# Fitting a nanobody to a manganese transport regulator

A surface that mixes greasy, polar and charged groups poses an awkward chemical problem. A binder has to cover the hydrocarbon while giving any polar group it buries a substitute for water. The site on this manganese transport regulator from Aerococcaceae, possibly one domain of a larger protein, was such a surface, with tryptophan and methionine alongside histidine, lysines and acidic residues.

Target sequence: MTPSKENYLKAIFEMGGGTRHVSNKEITQLLNISGASATEMNIRLEQQGLLHYIPYKGAKLTQSGLDLSIELIRKHRIWEVFLVDVLHYDWSEVHEEADRLEHASSDRLIERLYQFLGQPTQDPHGGTIPVLGSGWTSDNYLPLSSLEEPVKFVIRAFNDQREVLDYADRLGISLNGSYQFIQQEPIDQAYRIMNSQGDELIISLDLAQSIYIELN

Starting nanobody: DVQLVESGGGSVQAGGSLRLSCAASGRVNENIPYAWFRQAPGKEREFVVAIDFIDDDISYADSVKGRFTISVDNAKDTVYLQMNSLKPEDTAVYYCAAQVYDEDTYRLRDYWGLGTQVTVSS

Predicted starting complex, target first:
């Protein structure tokens, strides 16, 4: 199935397409589509004024494409907050439901929901709810696996993958939780951390690469 | 990983010029956009300019348009910021930044230099 125009634009934005050209290789790998499908969509969206396509170099969002992409991502992430915080969905299960709701929602509905939720700045996975009009949009968080010496940190985001989120749940680690890195184990390179209650947790190297932190 | 090292900062009188350099190393390629940000004491870090190597698309903040010029030396993996007609309000630590999409983690990651001080006196 060829992805919707909306999901294609969101993917380009999330790969940095507001500030750089995103290659067909990157698009086809992320979306699991053919090169011909990516080229066809790039041409169509360029004709609609939503991106600039340069053959063999890729696609970059125009200002209109950027604004639309930010709007779609904002809707998606606001719905995720509602589904998790109010309706108690598991954070590993919300993506598909939020995607459907995003496509059905008016701007008025989303603004009312945003205010109802207390103007959240992050989704349940730590993803930033973007402010309209910004092209350079990323957080400055480090992967847990980048730590080399004992230090206190706060978990700010997880990769939005079911396996990562389910594993994090089983370990009892949470968004915005405070921890201390103790050491990396020499044999398996796992990360020993301690929660605010003094319990030690062992984080595999693979998981540590999927957890993003801020130093205190 | 991308490593960024700024240089060229210093003190200058209002109306003067400085040229900042940002040497990039590590996993650099033509798909990496570069930017300059600045942070004055007690203020939040603010955007100055960004450049996309592929189409040389340059986006300047309104406060620096016409006075600052970004350029790139691809042979040296170095980004430059030529700052002309400097004003006291341009006083800040200037940071070079690069943004990389990590295909393994599906996240954008920012890389920053340690910054270089620019001081513009009246």
């Amino acid at each position: 199935m060829t992805p919707s125009k909306e999901n294609y634009l969101k993917a380009i934005f999330e790969m940095g397409g507001g500030t750089r050209h995103v290659s067909n290789k990157e698009i086809t790998q992320l979306l699991n589509i053919s090169g011909a499908s990516a080229t066809e969509m790039n041409i169509r969206l360029e004709q609609q004024g939503l991106l600039h396509y340069i053959p063999y170099k890729g696609a970059k969002l125009t200002q209109s494409g950027l604004d639309l992409s930010i709007e779609l991502i904002r809707k998606h992430r606001i719905w995720e907050v509602f589904l998790v915080d109010v309706l108690h969905y598991d954070w590993s299960e919300v993506h598909e439901e939020a995607d459907r709701l995003e496509h059905a929602s008016s701007d008025r509905l989303i603004e009312r929901l945003y205010q109802f939720l207390g103007q959240p700045t992050q989704d349940p996975h730590g993803g930033t709810i973007p402010v309209l009009g910004s092209g350079w949009t990323s957080d400055n968080y480090l992967p847990l696996s980048s730590l080399e010496e004992p230090v206190k940190f706060v978990i700010r985001a997880f990769n939005d993958q079911r396996e990562v989120l389910d594993y994090a749940d089983r370990l009892g680690i949470s968004l915005n939780g405070s921890y201390q890195f103790i050491q990396q184990e020499p044999i398996d390179q796992a990360y020993r951390i301690m929660n605010s209650q003094g319990d030690e947790l062992i984080i595999s190297l693979d998981l540590a690469q999927s957890i993003y932190i801020e130093l205190n | 990983d991308v490593q960024l090292v700024e240089s060229g900062g210093g003190s200058v009188q209002a109306g003067g010029s400085l040229r900042l350099s940002c040497a990039a190393s590590g996993r650099v390629n033509e798909n990496i956009p570069y930017a300059w940000f600045r942070q004055a004491p007690g203020k939040e870090r603010e955007f100055v300019v960004a450049i996309d190597f592929i189409d040389d698309d340059i986006s300047y903040a309104d406060s620096v348009k016409g006075r600052f010029t970004i350029s790139v030396d691809n042979a040296k993996d170095t980004v430059y910021l030529q700052m002309n007609s400097l004003k006291p309000e341009d006083t800040a630590v200037y940071y070079c930044a690069a943004q990389v999409y990590d295909e393994d983690t599906y996240r954008l990651r920012d890389y920053w230099g340690l910054g270089t001080q620019v001081t513009v006196s009246s």

The structures and binding effects described here came from a prediction model, so they are plausible guesses and not measurements. Residues are numbered sequentially along each chain, without an antibody numbering scheme.

At the start, the nanobody's CDR1, framework and CDR3 gathered around target W136. CDR2 faced target H21, K57 and K60, while CDR3 also reached target M15 and L30. Each mutant was built on, and compared with, the best design so far.

## R107S and D110R

Together, these CDR3 mutations were predicted to weaken binding. Binder R107 had formed a salt bridge with target D139 and rested on Y212, while binder D110 had hydrogen-bonded to target W136 and S138. The mutant had no reliable pose, and the two mutations' effects could not be separated.

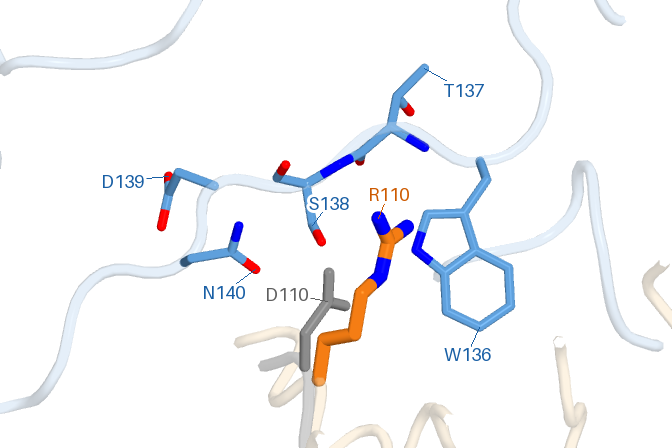
D110R overlaid on the earlier pose near target W136 and S138, with the old side chain gray, the new one orange and target residues blue. Each close-up shows one of several predicted models, with close polar atoms joined by dashes; the text follows the consensus of the predictions, so the two can differ.

## D110P

Predicted affinity was higher with proline at this CDR3 position, and the mutation was kept. Proline gave up the aspartate's hydrogen bonds and packed against target T137. Binder Q99 traded its hydrogen bond to target S138 for one to the T137 backbone, and binder R107 lost its salt bridge. Proline restricts backbone motion, so a better-set loop may have outweighed the lost polar contacts.

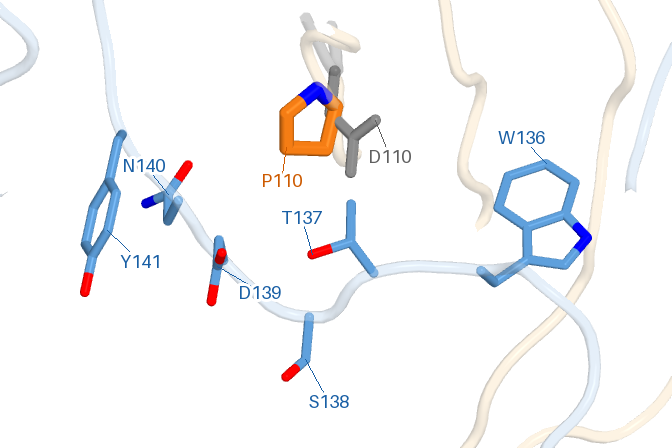
D110P beside target W136, T137 and S138.

## D52W and D55T

Computed binding went down sharply with this CDR2 pair. Both aspartates had contacted target H21, D52 through a hydrogen bond, and both had formed salt bridges with target K60. The model could not place the mutant with confidence. Removing two negative charges beside a lysine may have been responsible, as may the tryptophan's bulk.

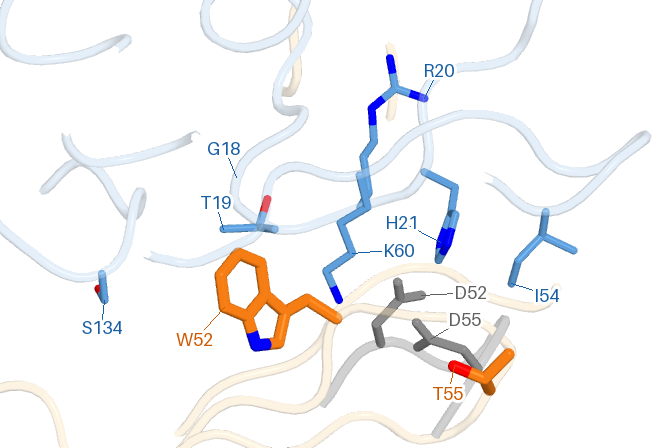
D52W and D55T overlaid on the earlier pose near target H21 and K60.

## P110A

Alanine here made the nanobody much less likely to bind, by the model. The CDR3 proline had lain against target T137, and without it no dependable pose emerged. Alanine is also small and nonpolar, which suggested that the ring's shape or stiffness mattered.

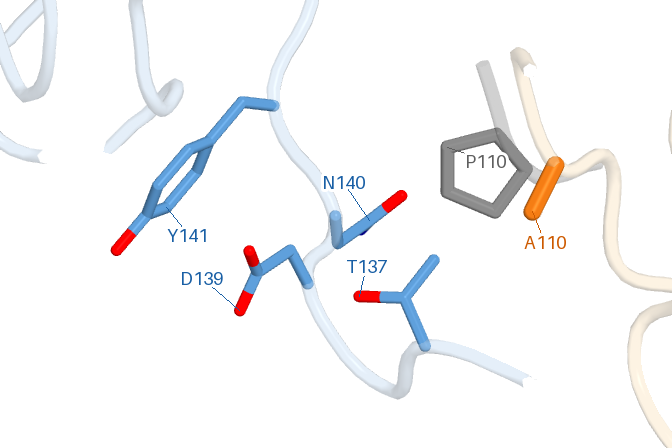
P110A overlaid on the earlier pose near target T137 and D139.

## L108F

This CDR3 mutation was predicted to diminish binding greatly. The leucine had sat against target G16, and the mutant's placement was uncertain. Packing against glycine brings a side chain close to the backbone, perhaps too close for a rigid aromatic ring.

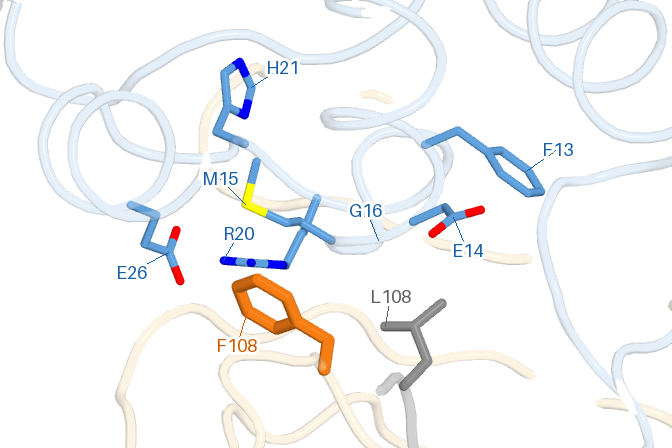
L108F overlaid on the earlier pose near target M15 and G16.

## Y34I

Computed binding went up with this CDR1 mutation, which joined D110P in the best design so far. Tyrosine and isoleucine each only grazed target W136, while binder P33 lost its packing against target T19 and binder P110 against T137. The contacts did not explain the gain, which may have arisen within the nanobody's own fold.

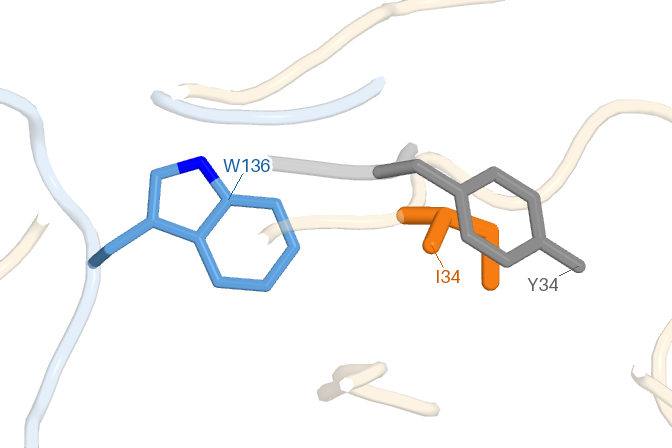
Y34I near target W136.

## D55M and P110R

Predicted affinity was far lower for this double mutant. D55 in CDR2 had leaned on target H21, and P110 in CDR3 had by now only brushed target D139 and Y141. No convincing pose was found. The loss of an acid near target K60 or of the proline's constraint could each have contributed.

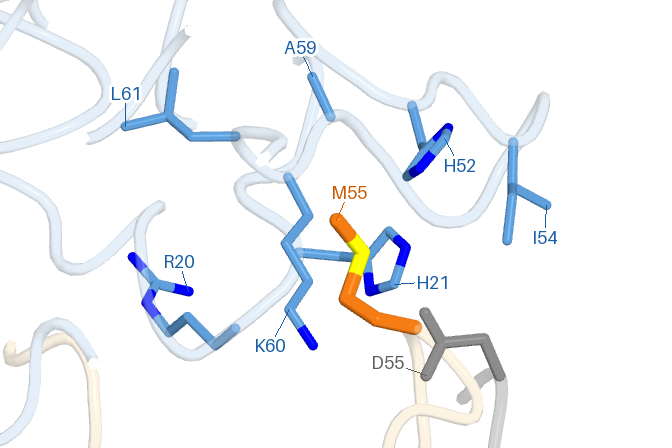
D55M overlaid on the earlier pose near target H21 and K60.

## I54F and Y101F

The two phenylalanines were predicted to weaken binding substantially. In CDR2, F54 kept the contacts with target H21 and K57 and added the target's own I54. In CDR3, F101 kept target M15 and R20 and added E26. However, binder Q99 lost its hydrogen bond to the target T137 backbone. The extra packing may have come at the cost of fit elsewhere, though neither mutation could be singled out.

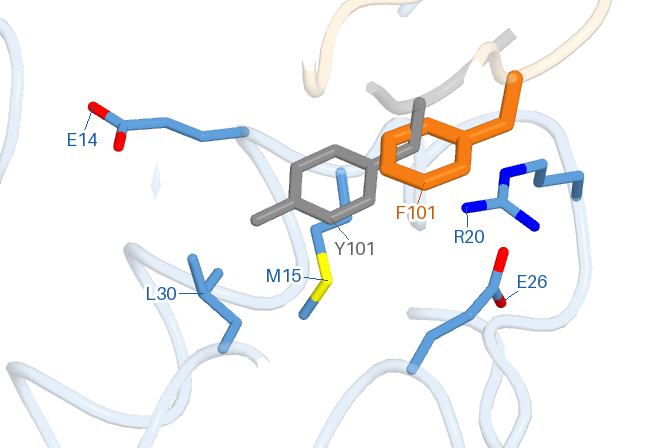
Y101F among target M15, R20 and E26.

## P110L

With leucine at this CDR3 position, the model rated the nanobody less likely to bind. Leucine packed against target W136, T137 and S138, where proline had made only glancing contacts. Other gains included a salt bridge from binder E30 to target K57, but framework W112 lost its hydrogen bond to the target D139 backbone. As with alanine, the result suggested that proline's influence on the loop counted for more than side-chain packing.

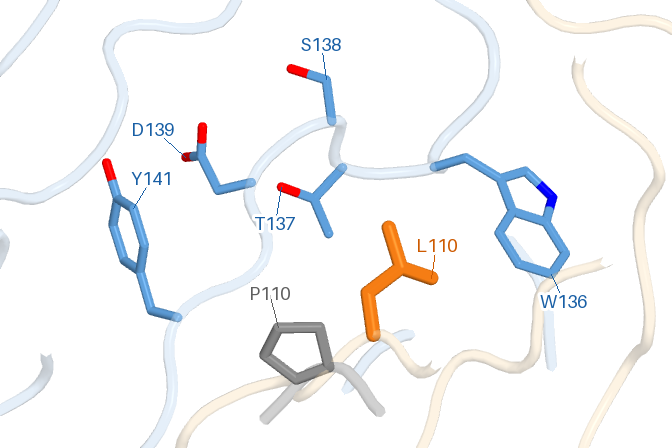
P110L beside target W136, T137 and S138.

## D52T

Threonine at this CDR2 position lowered predicted affinity. The aspartate's hydrogen bond to target H21 and salt bridge with K60 gave way to packing against R20, and binder I54 and D55 slipped off H21. A new hydrogen bond from binder N31 to the H21 backbone apparently did not compensate. The carboxylate probably helped hold CDR2 in place.

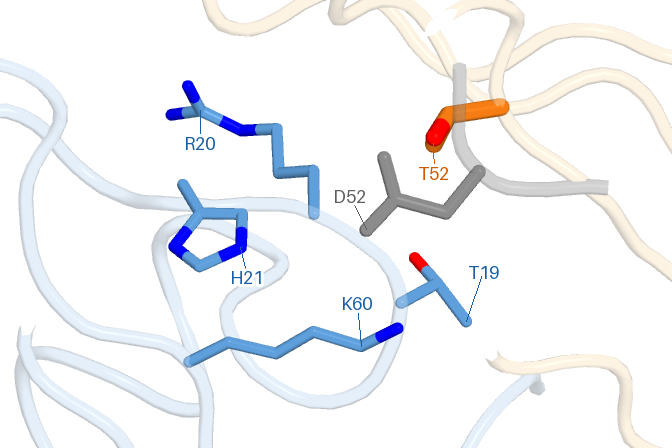
D52T near target R20, H21 and K60.

## Q99G

Computed binding fell steeply on removing this CDR3 side chain. The glutamine had packed against target W136 and hydrogen-bonded to the T137 backbone, and the mutant could not be positioned reliably. Glycine offers no side chain for either job and may also have loosened the loop.

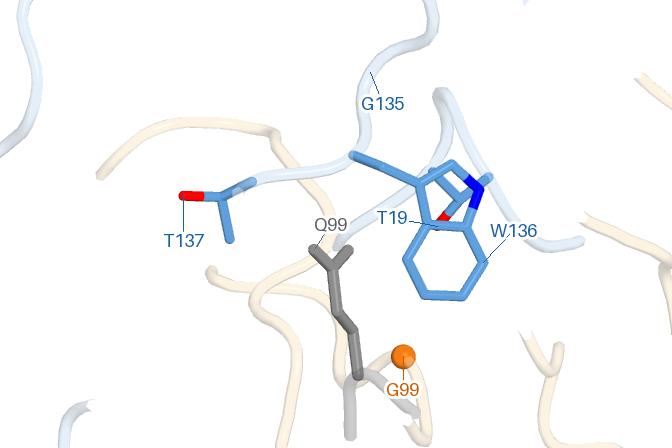
Q99G overlaid on the earlier pose near target W136 and T137.

## E103Y

This CDR3 swap was predicted to diminish binding severely. The glutamate had sat close to target E26, a pairing of like charges, yet replacing it left the pose in doubt. The contacts gave no explanation, although tyrosine's bulk may have been hard to accommodate.

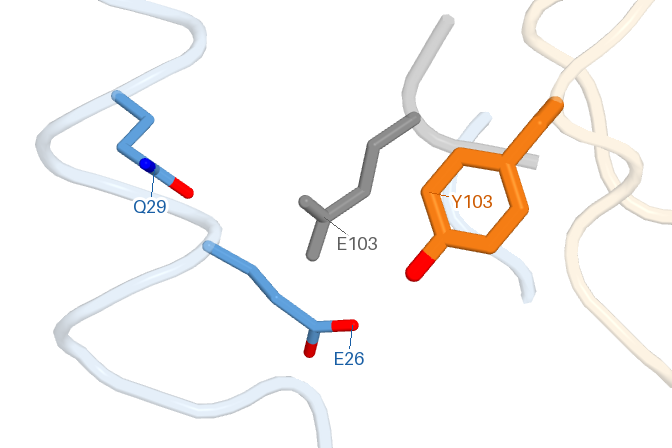
E103Y overlaid on the earlier pose near target E26 and Q29.

## Y101D

By the model, aspartate at this CDR3 position made binding far less likely. The tyrosine had covered target M15 and R20, and the mutant lacked a trustworthy pose. A short, charged side chain is plausibly a poor partner for methionine, especially with target E26 nearby.

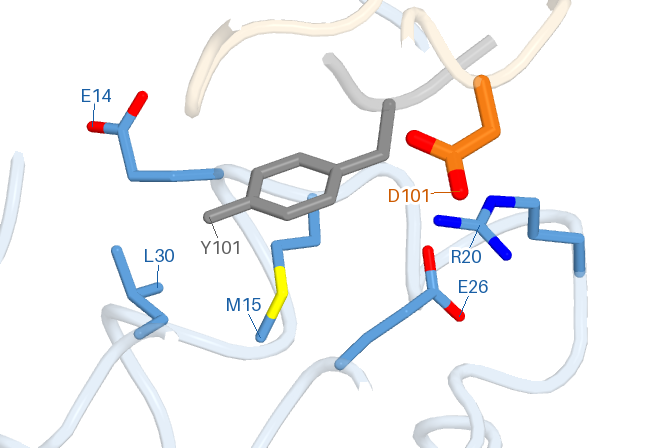
Y101D near target M15, R20 and E26.

## I54T

Predicted affinity dropped with threonine at this CDR2 position. It touched target H21 and K57, just as isoleucine had. Being smaller and more polar, it probably covered the histidine ring and the lysine's hydrocarbon stem less well.

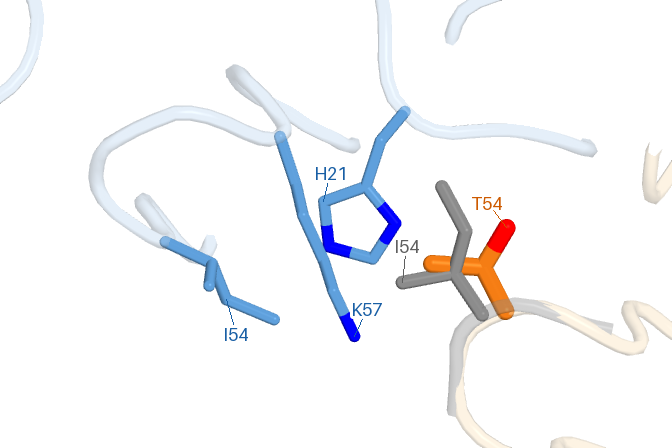
Binder I54T beside target H21, I54 and K57.

## A35S

This small CDR1 change was predicted to weaken binding greatly. Alanine's methyl group had rested on target W136, and with serine the model found no clear arrangement. A hydroxyl buried against tryptophan may have lost its water without gaining a partner.

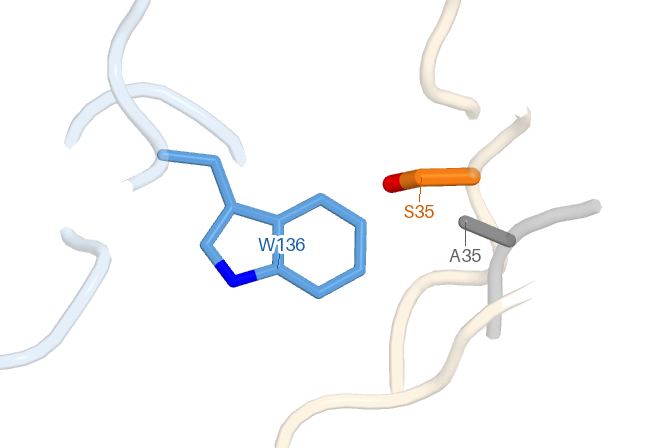
A35S near target W136.

## A97T and Y101L

This CDR3 pair was predicted to boost binding, and both mutations were kept. T97 packed against target W136, which alanine had hardly reached. L101 stayed on target M15 and exchanged R20 for E26. Binder Y106 gained a hydrogen bond to target Q29, and binder E103 no longer sat close to E26. Snugger packing and less repulsion could both have helped, but neither mutation was tested alone.

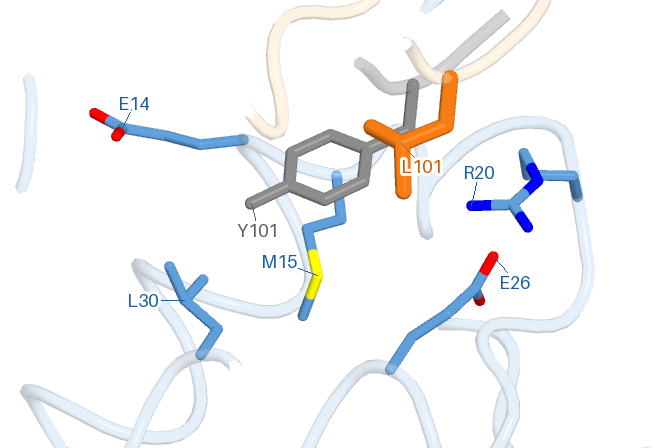
Y101L among target M15, R20 and E26.

## The design with Y34I, A97T, Y101L and D110P

That last mutant was the best overall. Its predicted affinity was far higher than the starting nanobody's, although the modelled interface was only moderately confident.

Final sequence: DVQLVESGGGSVQAGGSLRLSCAASGRVNENIPIAWFRQAPGKEREFVVAIDFIDDDISYADSVKGRFTISVDNAKDTVYLQMNSLKPEDTAVYYCTAQVLDEDTYRLRPYWGLGTQVTVSS

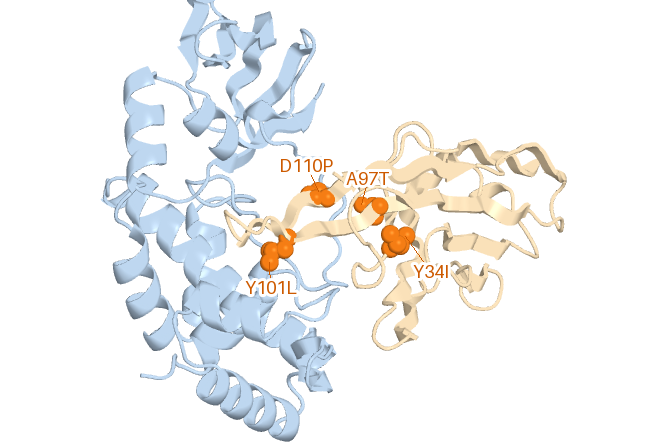
The whole final complex, with the target pale blue, the binder pale orange and side chains that differ from the start as orange spheres.

## What this target wants

The predictions favored a close, largely nonpolar enclosure for target W136, formed by binder P33, A35, F37, F47, A50, T97 and Q99. Alanine suited position 35, and glutamine at 99 supplied both packing and hydrogen bonds. Around target H21, K57 and K60, they favored isoleucine at 54 and an acidic CDR2, with the clearest evidence for D52.

Elsewhere, the model preferred proline at 110, isoleucine at 34, leucine at 108 against target G16, and a hydrophobic residue at 101 against target M15. It disfavored added polarity at 35 or 54, glycine at 99, aspartate at 101, and the aromatic replacements tried at 103 and 108. Extra contacts alone were a poor guide to predicted binding.